The target, a bacterial glutaredoxin domain-containing protein: MLDSKTTQITIYSTVWCGSCKTAKRFLSDQGFGFTEIDIEKENISREEMASMTKGLTVPQIVINSEPIGGFEDLLEYFK

The starting antibody Fv: VH: QVQLQQPGAELVQPGTSVRLSCKASGYNFITDFIHWVKQRPGQGLEWIGEIDFFFGDGNYNEKFKTKATLTVDKSSSTAYMQLSSLTSEDSAVYYCTRESIKVDTIAYWGQGTLVTVSA VL: DIQMTQSPASLSASVGETVTITCRASGNIGKNVAWYQQKQGKSPQLLVYNADNLADGVPSRFSGSESGTQYSLKINSLQPEDFGSYYCQHKSDSSLTFGSGTKLELK

Computed backbone of the complex, before any changes:
Amino acid sequence: MLDSKTTQITIYSTVWCGSCKTAKRFLSDQGFGFTEIDIEKENISREEMASMTKGLTVPQIVINSEPIGGFEDLLEYFK
Amino acid sequence: QVQLQQPGAELVQPGTSVRLSCKASGYNFITDFIHWVKQRPGQGLEWIGEIDFFFGDGNYNEKFKTKATLTVDKSSSTAYMQLSSLTSEDSAVYYCTRESIKVDTIAYWGQGTLVTVSA
Amino acid sequence: DIQMTQSPASLSASVGETVTITCRASGNIGKNVAWYQQKQGKSPQLLVYNADNLADGVPSRFSGSESGTQYSLKINSLQPEDFGSYYCQHKSDSSLTFGSGTKLELK
Repeated sequence: MLDSKTTQITIYSTVWCGSCKTAKRFLSDQGFGFTEIDIEKENISREEMASMTKGLTVPQIVINSEPIGGFEDLLEYFK
Repeated sequence: QVQLQQPGAELVQPGTSVRLSCKASGYNFITDFIHWVKQRPGQGLEWIGEIDFFFGDGNYNEKFKTKATLTVDKSSSTAYMQLSSLTSEDSAVYYCTRESIKVDTIAYWGQGTLVTVSA
Repeated sequence: DIQMTQSPASLSASVGETVTITCRASGNIGKNVAWYQQKQGKSPQLLVYNADNLADGVPSRFSGSESGTQYSLKINSLQPEDFGSYYCQHKSDSSLTFGSGTKLELK
């Protein structure tokens, strides 16, 4: 069980990403905060994101410095 | 492979309602956003709204907020749009379409349902 | 709310010609534009996303570009199968907007 007070979560996203919106709401409903990195506003390429995460597509989620993948991976992680 | 199955046509009476279906298959739909798009004969494309399968929350173009109601049924992998108080202005093809995370926009389209509101 | 002003509304051209269709956004939207082709009687199909990326299977004679708030779809060396309607599209976190469309007719 993750503790919302000690868990650090980062989401790489874009404005138009539907599953990014769903992932953020899922985390908020679970009581977790997160840092959002909008890769277009921050001028981060998909290749640069992939070097820090598990893939070229948004969302990419990092929990306690461990990249876990996209929204489907996030759902699995919280099971 | 991703498919969105829509019925081909609906013939309906003015003043009634109709519920259009869009069955998703060939993919894990739980992370999907489904969009609905209207096209009147010889006219352009109009976005009606969107709904996510996970939470079932709809978000609408203001023009359609009182005309359309979006829902999902997770057990059947089907999205629905109900159109209310039908008039001849509602005669159109209605597409469902889904986002692709590879392109960050709508990319997969159903074949559309032709709704004809009899005069 | 961002509006997409598409021009021209209709266009006639011969096979082998090069044509350009434009959209102008009412505000700064970066690369957040897609282009769709709709052949008569068919569903729209994605041609270009993120302003200048070709979708899988789209011929290289199609290209997208942007300059400021103006976005262009260029079709080099038109083929008979290119006739139909073309739409630009912008998507935000809360809305999705299409341009009014361009009907491309082959002479």

The site combines a helical face (including Lys21, Thr22, Arg25, Phe26, Phe71 and Glu72) with loops bearing Trp16 and Thr57, and nearby Arg46. Numbering is sequential along each chain and follows no antibody scheme. All structures and effects on binding here are computed predictions, not measurements.

## Trial 1

What does heavy-chain Y27V + D52R do to the starting design?

The predicted effect is strongly negative, leaving no reliable pose. Heavy-chain Tyr27 has no steady contact, whereas Asp52 hydrogen-bonds to target Thr22. A short acid may suit this basic stretch better than arginine, though neither substitution is tested alone.

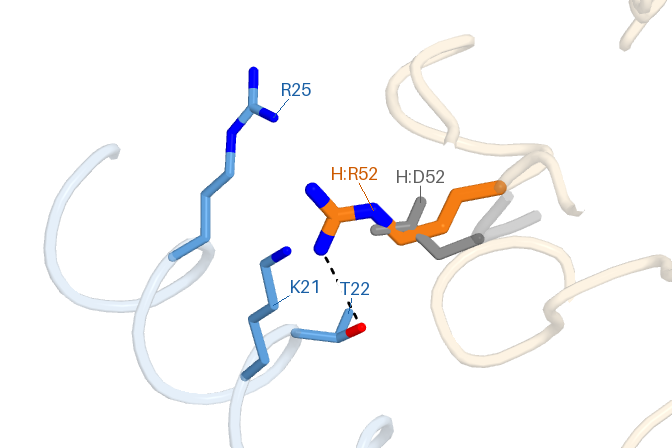
Heavy-chain D52R, with the old side chain gray, the new one orange and target Lys21, Thr22 and Arg25 blue. Dashes in these pictures mark polar contacts in a single prediction; the text goes by what most predictions agree on, which may be fewer bonds.

## Trial 2

How does heavy-chain F55D + D104K fare?

It has a large negative predicted effect, and the complex cannot be confidently modelled. Heavy-chain Phe55 had rested against target Thr22, Arg25 and Phe26, and heavy-chain Asp104 had paired with target Arg46. Losing the ring and reversing the charge could both contribute.

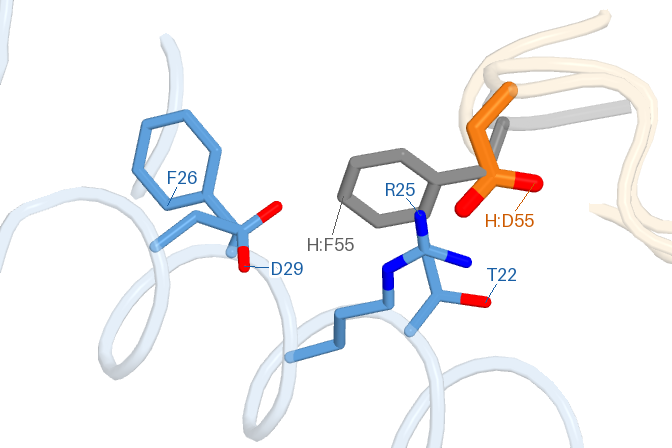
Heavy-chain F55D, overlaid on the earlier pose, with target Thr22, Arg25, Phe26 and Asp29.

## Trial 3

What follows from heavy-chain I101H + D104N?

The predicted effect is neutral, so the working design stays. Histidine trades isoleucine's packing against target Thr57 for glancing contacts. Asparagine replaces the salt bridge to target Arg46 with hydrogen bonds to that residue and the Val58 backbone, which may compensate.

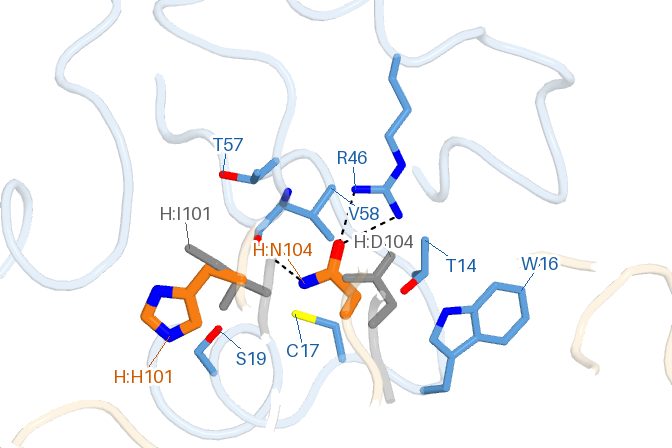
Heavy-chain I101H + D104N among target Trp16, Arg46, Thr57 and Val58.

## Trial 4

What about heavy-chain N28L + F54Y + F55Q + D57Y?

The predicted effect is sharply negative, with no dependable pose. The substitutions remove a hydrogen-bond partner of target Glu72 and a salt-bridge partner of Arg25, and alter both rings lying against target Phe26. Their shares cannot be separated.

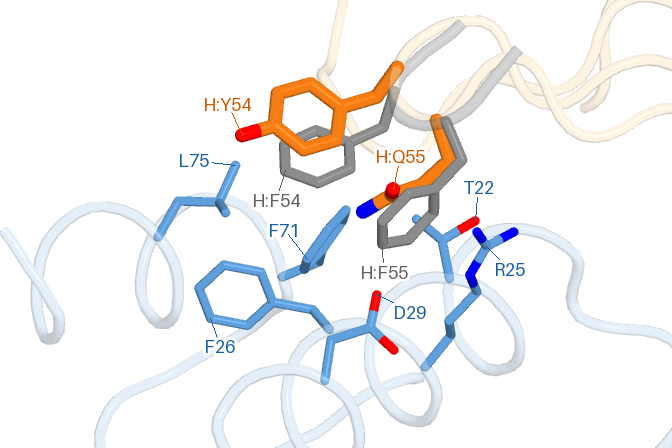
Heavy-chain F54Y + F55Q, overlaid on the earlier pose, with target Thr22, Arg25, Phe26 and Phe71.

## Trial 5

Does heavy-chain D52H + F55D help or hurt?

Its predicted effect is heavily negative, and no trustworthy pose emerges. Both original residues contact target Thr22. Aspartate is probably a poor replacement for a ring beside target Phe26, since burying a charge is costly, but the histidine may also matter.

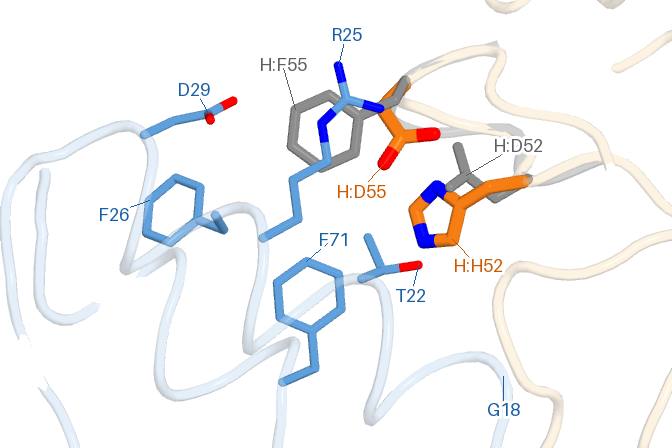
Heavy-chain D52H + F55D, overlaid on the earlier pose, with target Thr22, Arg25 and Phe26.

## Trial 6

What comes of heavy-chain T31E + D104N?

The predicted effect is negative. Heavy-chain Thr31 lies against target Phe71, while its replacement meets target Ser19 and brings negative charge near Glu72. Repulsion is a plausible cause, since the asparagine still hydrogen-bonds to target Arg46 and also appears in neutral trial 3.

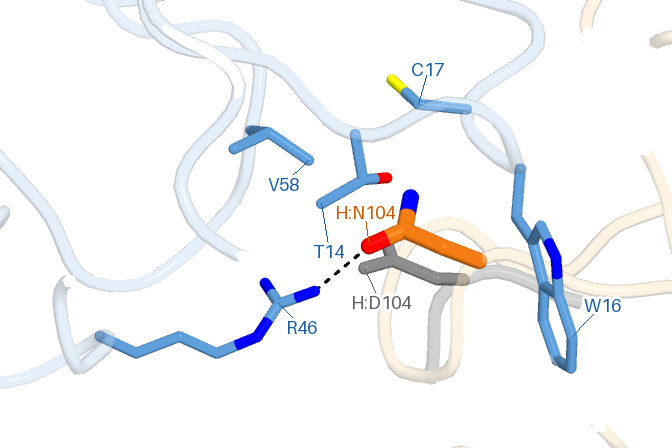
Heavy-chain D104N with target Thr14, Trp16, Arg46 and Val58.

## Trial 7

How does heavy-chain F55L + light-chain D93P compare?

A large negative effect is predicted. Leucine keeps contact with target Thr22 and Arg25 but misses Phe26. Proline, which constrains the backbone, meets target Trp16 instead of Val15 and loses the backbone hydrogen bond to Lys21. The salt bridge from heavy-chain Glu50 to that lysine also goes, as does the bond from heavy-chain Glu99 to target Gly18, suggesting a wider shift.

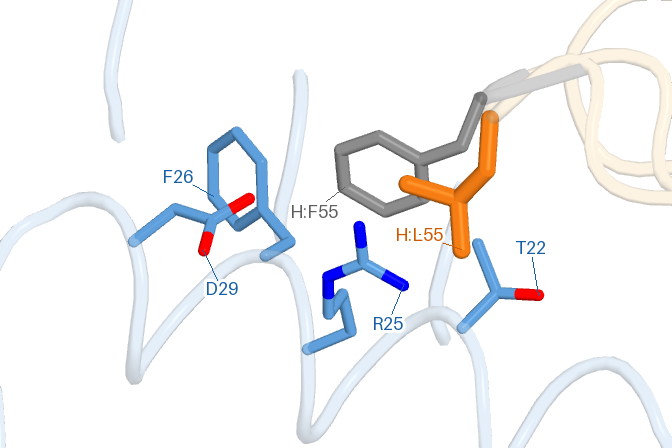
Heavy-chain F55L with target Thr22, Arg25, Phe26 and Asp29.

## Trial 8

What happens with heavy-chain D57S + I101L and light-chain N32D + K91E?

The predicted effect is strongly negative. Leucine preserves packing against target Thr57, and serine holds target Arg25 by a hydrogen bond instead of a salt bridge. Both new light-chain acids give up packing against target Trp16, and light-chain Asp32 approaches target Glu40, so this corner may disfavor added negative charge.

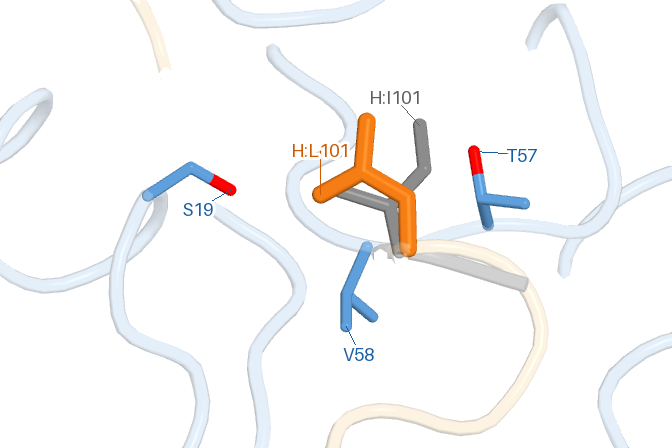
Heavy-chain I101L with target Ser19, Thr57 and Val58.

## Trial 9

Where does heavy-chain F33Y + F55Y + D57E with light-chain K91I lead?

Essentially no change is predicted, and the working design stays. Heavy-chain Tyr33 keeps the packing on target Gly18 and Lys21, and the glutamate keeps the Arg25 salt bridge. Heavy-chain Tyr55 adds hydrogen bonds to target Asp29 and the Phe26 backbone, perhaps offsetting isoleucine's near loss of contact with target Trp16.

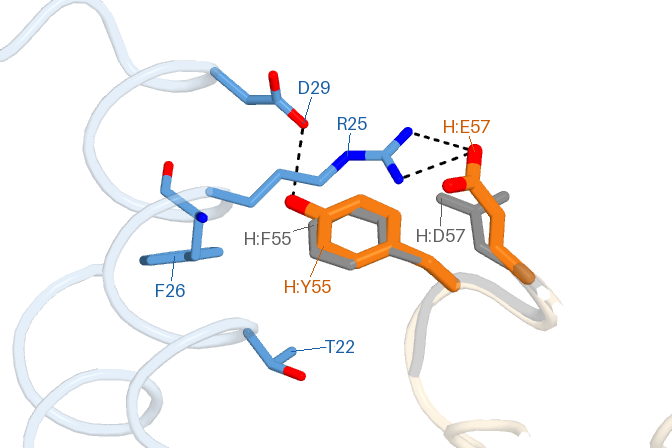
Heavy-chain F55Y + D57E with target Thr22, Arg25, Phe26 and Asp29.

## Trial 10

What is the effect of heavy-chain F55V + light-chain D93Q?

It is predicted to be strongly negative, without a credible pose. Valine may be too small to cover target Thr22, Arg25 and Phe26 as the ring does. Glutamine replaces a residue touching target Val15 and Lys21, so it could contribute too.

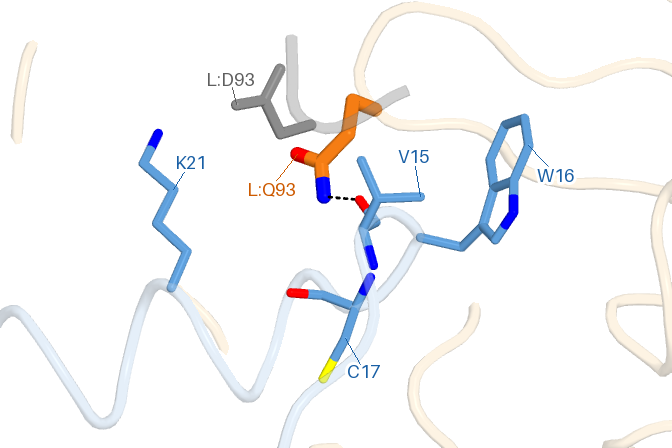
Light-chain D93Q with target Val15, Trp16, Cys17 and Lys21.

## Trial 11

How does heavy-chain N28K + D57K + I101G with light-chain D93E turn out?

The predicted effect is positive, and this becomes the working design. Glycine exchanges packing against target Thr57 for backbone hydrogen bonds to Arg46 and Val58, perhaps because a loop without that side chain can approach more closely. The heavy-chain Lys102 backbone also bonds to Arg46, and the glutamate retains the backbone bond to target Lys21. The new lysines forfeit the Glu72 hydrogen bond and Arg25 salt bridge, so those target contacts appear dispensable here.

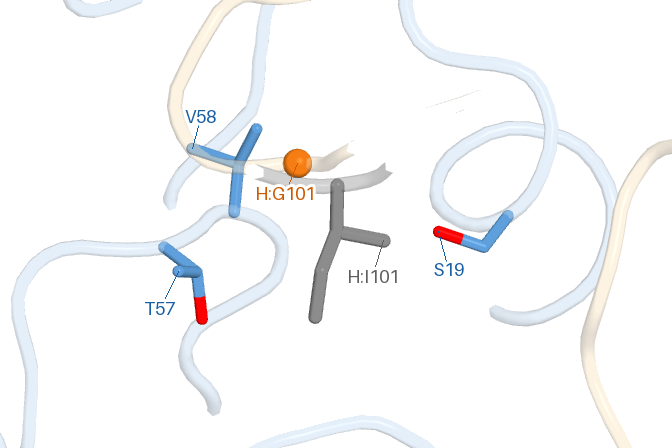
Heavy-chain I101G with target Ser19, Thr57 and Val58.

## Trial 12

What does heavy-chain D52S + K102D do?

The predicted effect is large and negative. Serine loses the hydrogen bond to target Thr22, and the new aspartate only grazes target Thr57. Although an acid might seem a natural partner for target Arg46, heavy-chain positions 101 and 102 both lose their backbone bonds to it, suggesting a displaced loop.

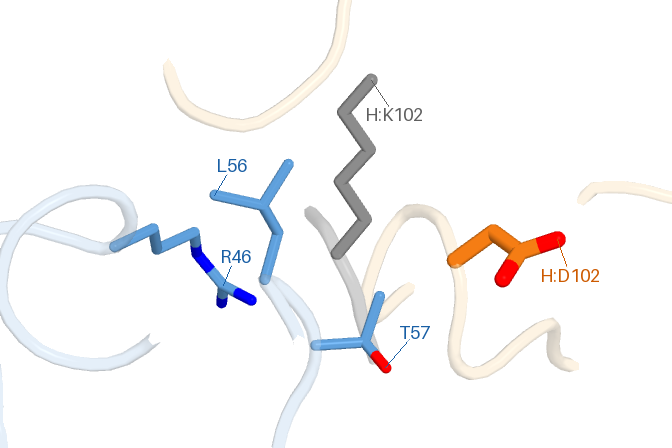
Heavy-chain K102D with target Arg46, Leu56 and Thr57.

## Trial 13

And heavy-chain F33R + E50G + D52E + D104F?

A steeply negative effect is predicted, and the pose becomes uncertain. The acids that pair with target Lys21 and Arg46 are gone, arginine replaces a ring beside Lys21, and the partner of target Thr22 lengthens. Poorer charge matching is one possible explanation.

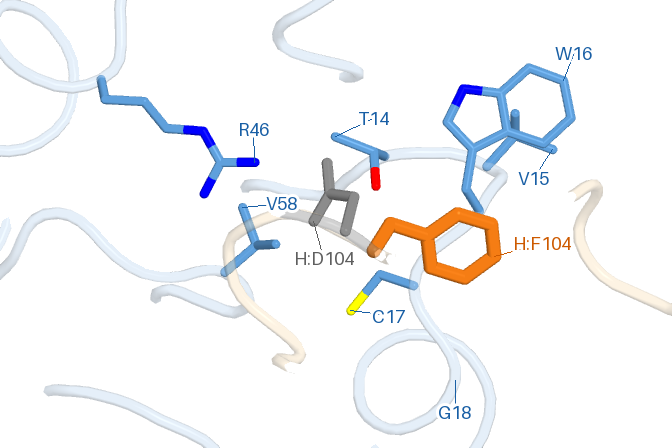
Heavy-chain D104F, overlaid on the earlier pose, with target Thr14, Trp16 and Arg46.

## Trial 14

What results from heavy-chain K102Y + light-chain S92G?

With a positive predicted effect, both enter the working design. Where lysine offered a backbone bond to target Arg46, tyrosine lies against target Leu56, a nonpolar partner suited to a ring. Glycine, like serine, only brushes target Trp16, but light-chain His90 now packs there. Either substitution could be responsible.

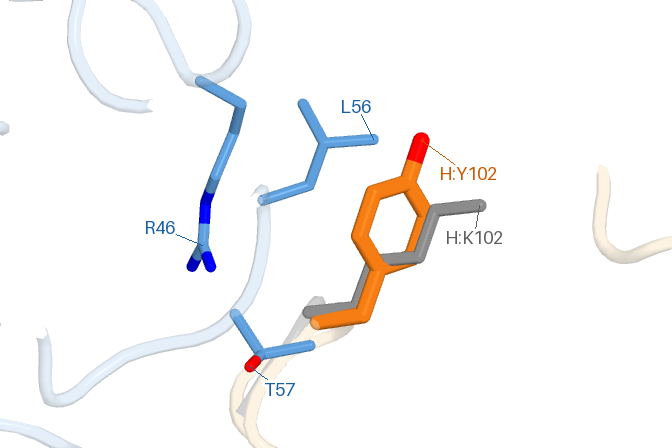
Heavy-chain K102Y with target Arg46, Leu56 and Thr57.

## Trial 15

How does heavy-chain F54W + F55Y + Y102V with light-chain G92Q fare?

Here the predicted effect is negative. Tryptophan and glutamine keep their predecessors' contacts. Tyrosine trades packing against target Phe26 for a hydrogen bond to Asp29, and valine leaves target Leu56 for Thr57 and a backbone bond to Arg46. Heavy-chain Asp52 also loses target Thr22. The contacts single out no one cause.

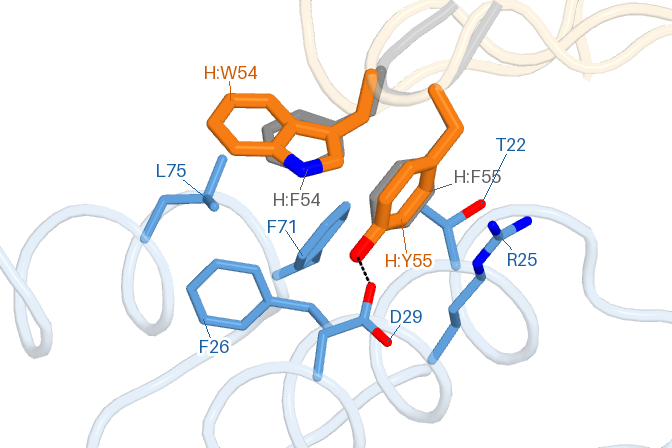
Heavy-chain F54W + F55Y with target Thr22, Phe26, Asp29 and Leu75.

## Trial 16

What does heavy-chain K28S + F33T bring?

The predicted effect is positive, and both are kept. Heavy-chain position 28 has no steady contact before or after, and threonine only skims target Gly18, where phenylalanine packed. The smaller residue may let neighbors settle: heavy-chain His35 and Glu99 now meet target Trp16, and heavy-chain Tyr102 packs against target Arg46. Yet heavy-chain Asp52 loses its hydrogen bond and Asp104 its salt bridge, so contacts explain the gain only partly.

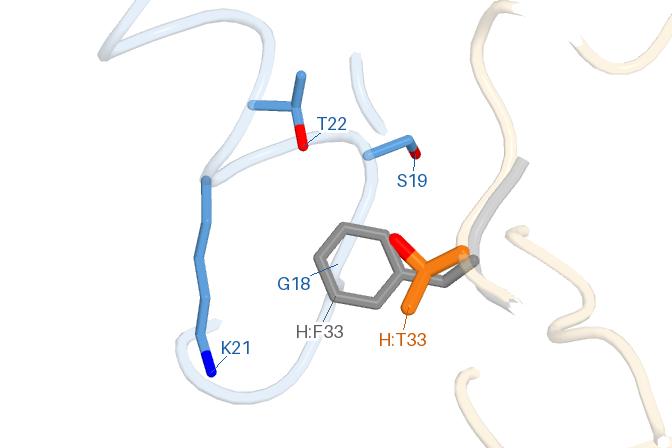
Heavy-chain F33T with target Gly18, Ser19, Lys21 and Thr22.

## What the target favors

The best design comes from trial 16 and carries heavy-chain N28S + F33T + D57K + I101G + K102Y and light-chain S92G + D93E. Against the start, the predicted effect is strongly positive, and the interface is confidently modelled.

Its sequence: VH: QVQLQQPGAELVQPGTSVRLSCKASGYSFITDTIHWVKQRPGQGLEWIGEIDFFFGKGNYNEKFKTKATLTVDKSSSTAYMQLSSLTSEDSAVYYCTRESGYVDTIAYWGQGTLVTVSA VL: DIQMTQSPASLSASVGETVTITCRASGNIGKNVAWYQQKQGKSPQLLVYNADNLADGVPSRFSGSESGTQYSLKINSLQPEDFGSYYCQHKGESSLTFGSGTKLELK

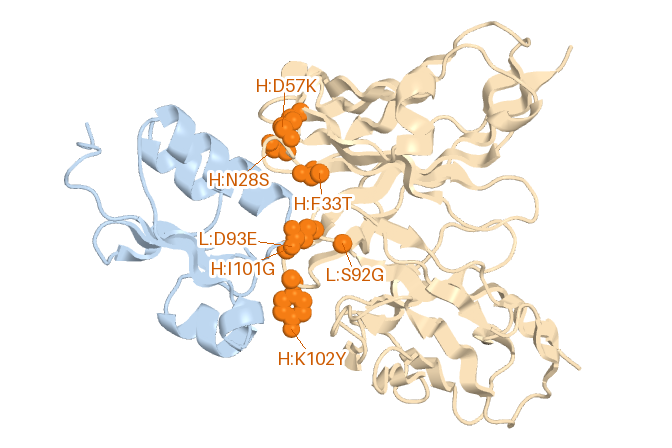
The final complex, with the target pale blue, the binder pale orange and side chains that differ from the start as orange spheres.

On the helical face, the predictions favor aromatic rings at heavy-chain 54 and 55, covering target Thr22, Arg25, Phe26 and Leu75. Near target Arg46, Leu56 and Val58, they favor glycine at heavy-chain 101 for backbone bonding, tyrosine at 102 for packing, and a small polar residue at 104. Target Trp16 is surrounded by heavy-chain His35, Glu99 and Ile106 and light-chain Lys91 and Leu96, with that lysine also pairing with target Glu40. Light-chain Glu93 and Ser94 hydrogen-bond to target Lys21, and a small residue suffices at heavy-chain 33.

The predictions disfavor nonaromatic residues at heavy-chain 55, acids at heavy-chain 31 or light-chain 32 and 91, and replacing heavy-chain Asp52, even though its hydrogen bond does not persist. Because every trial combines substitutions, each of these preferences is an inference.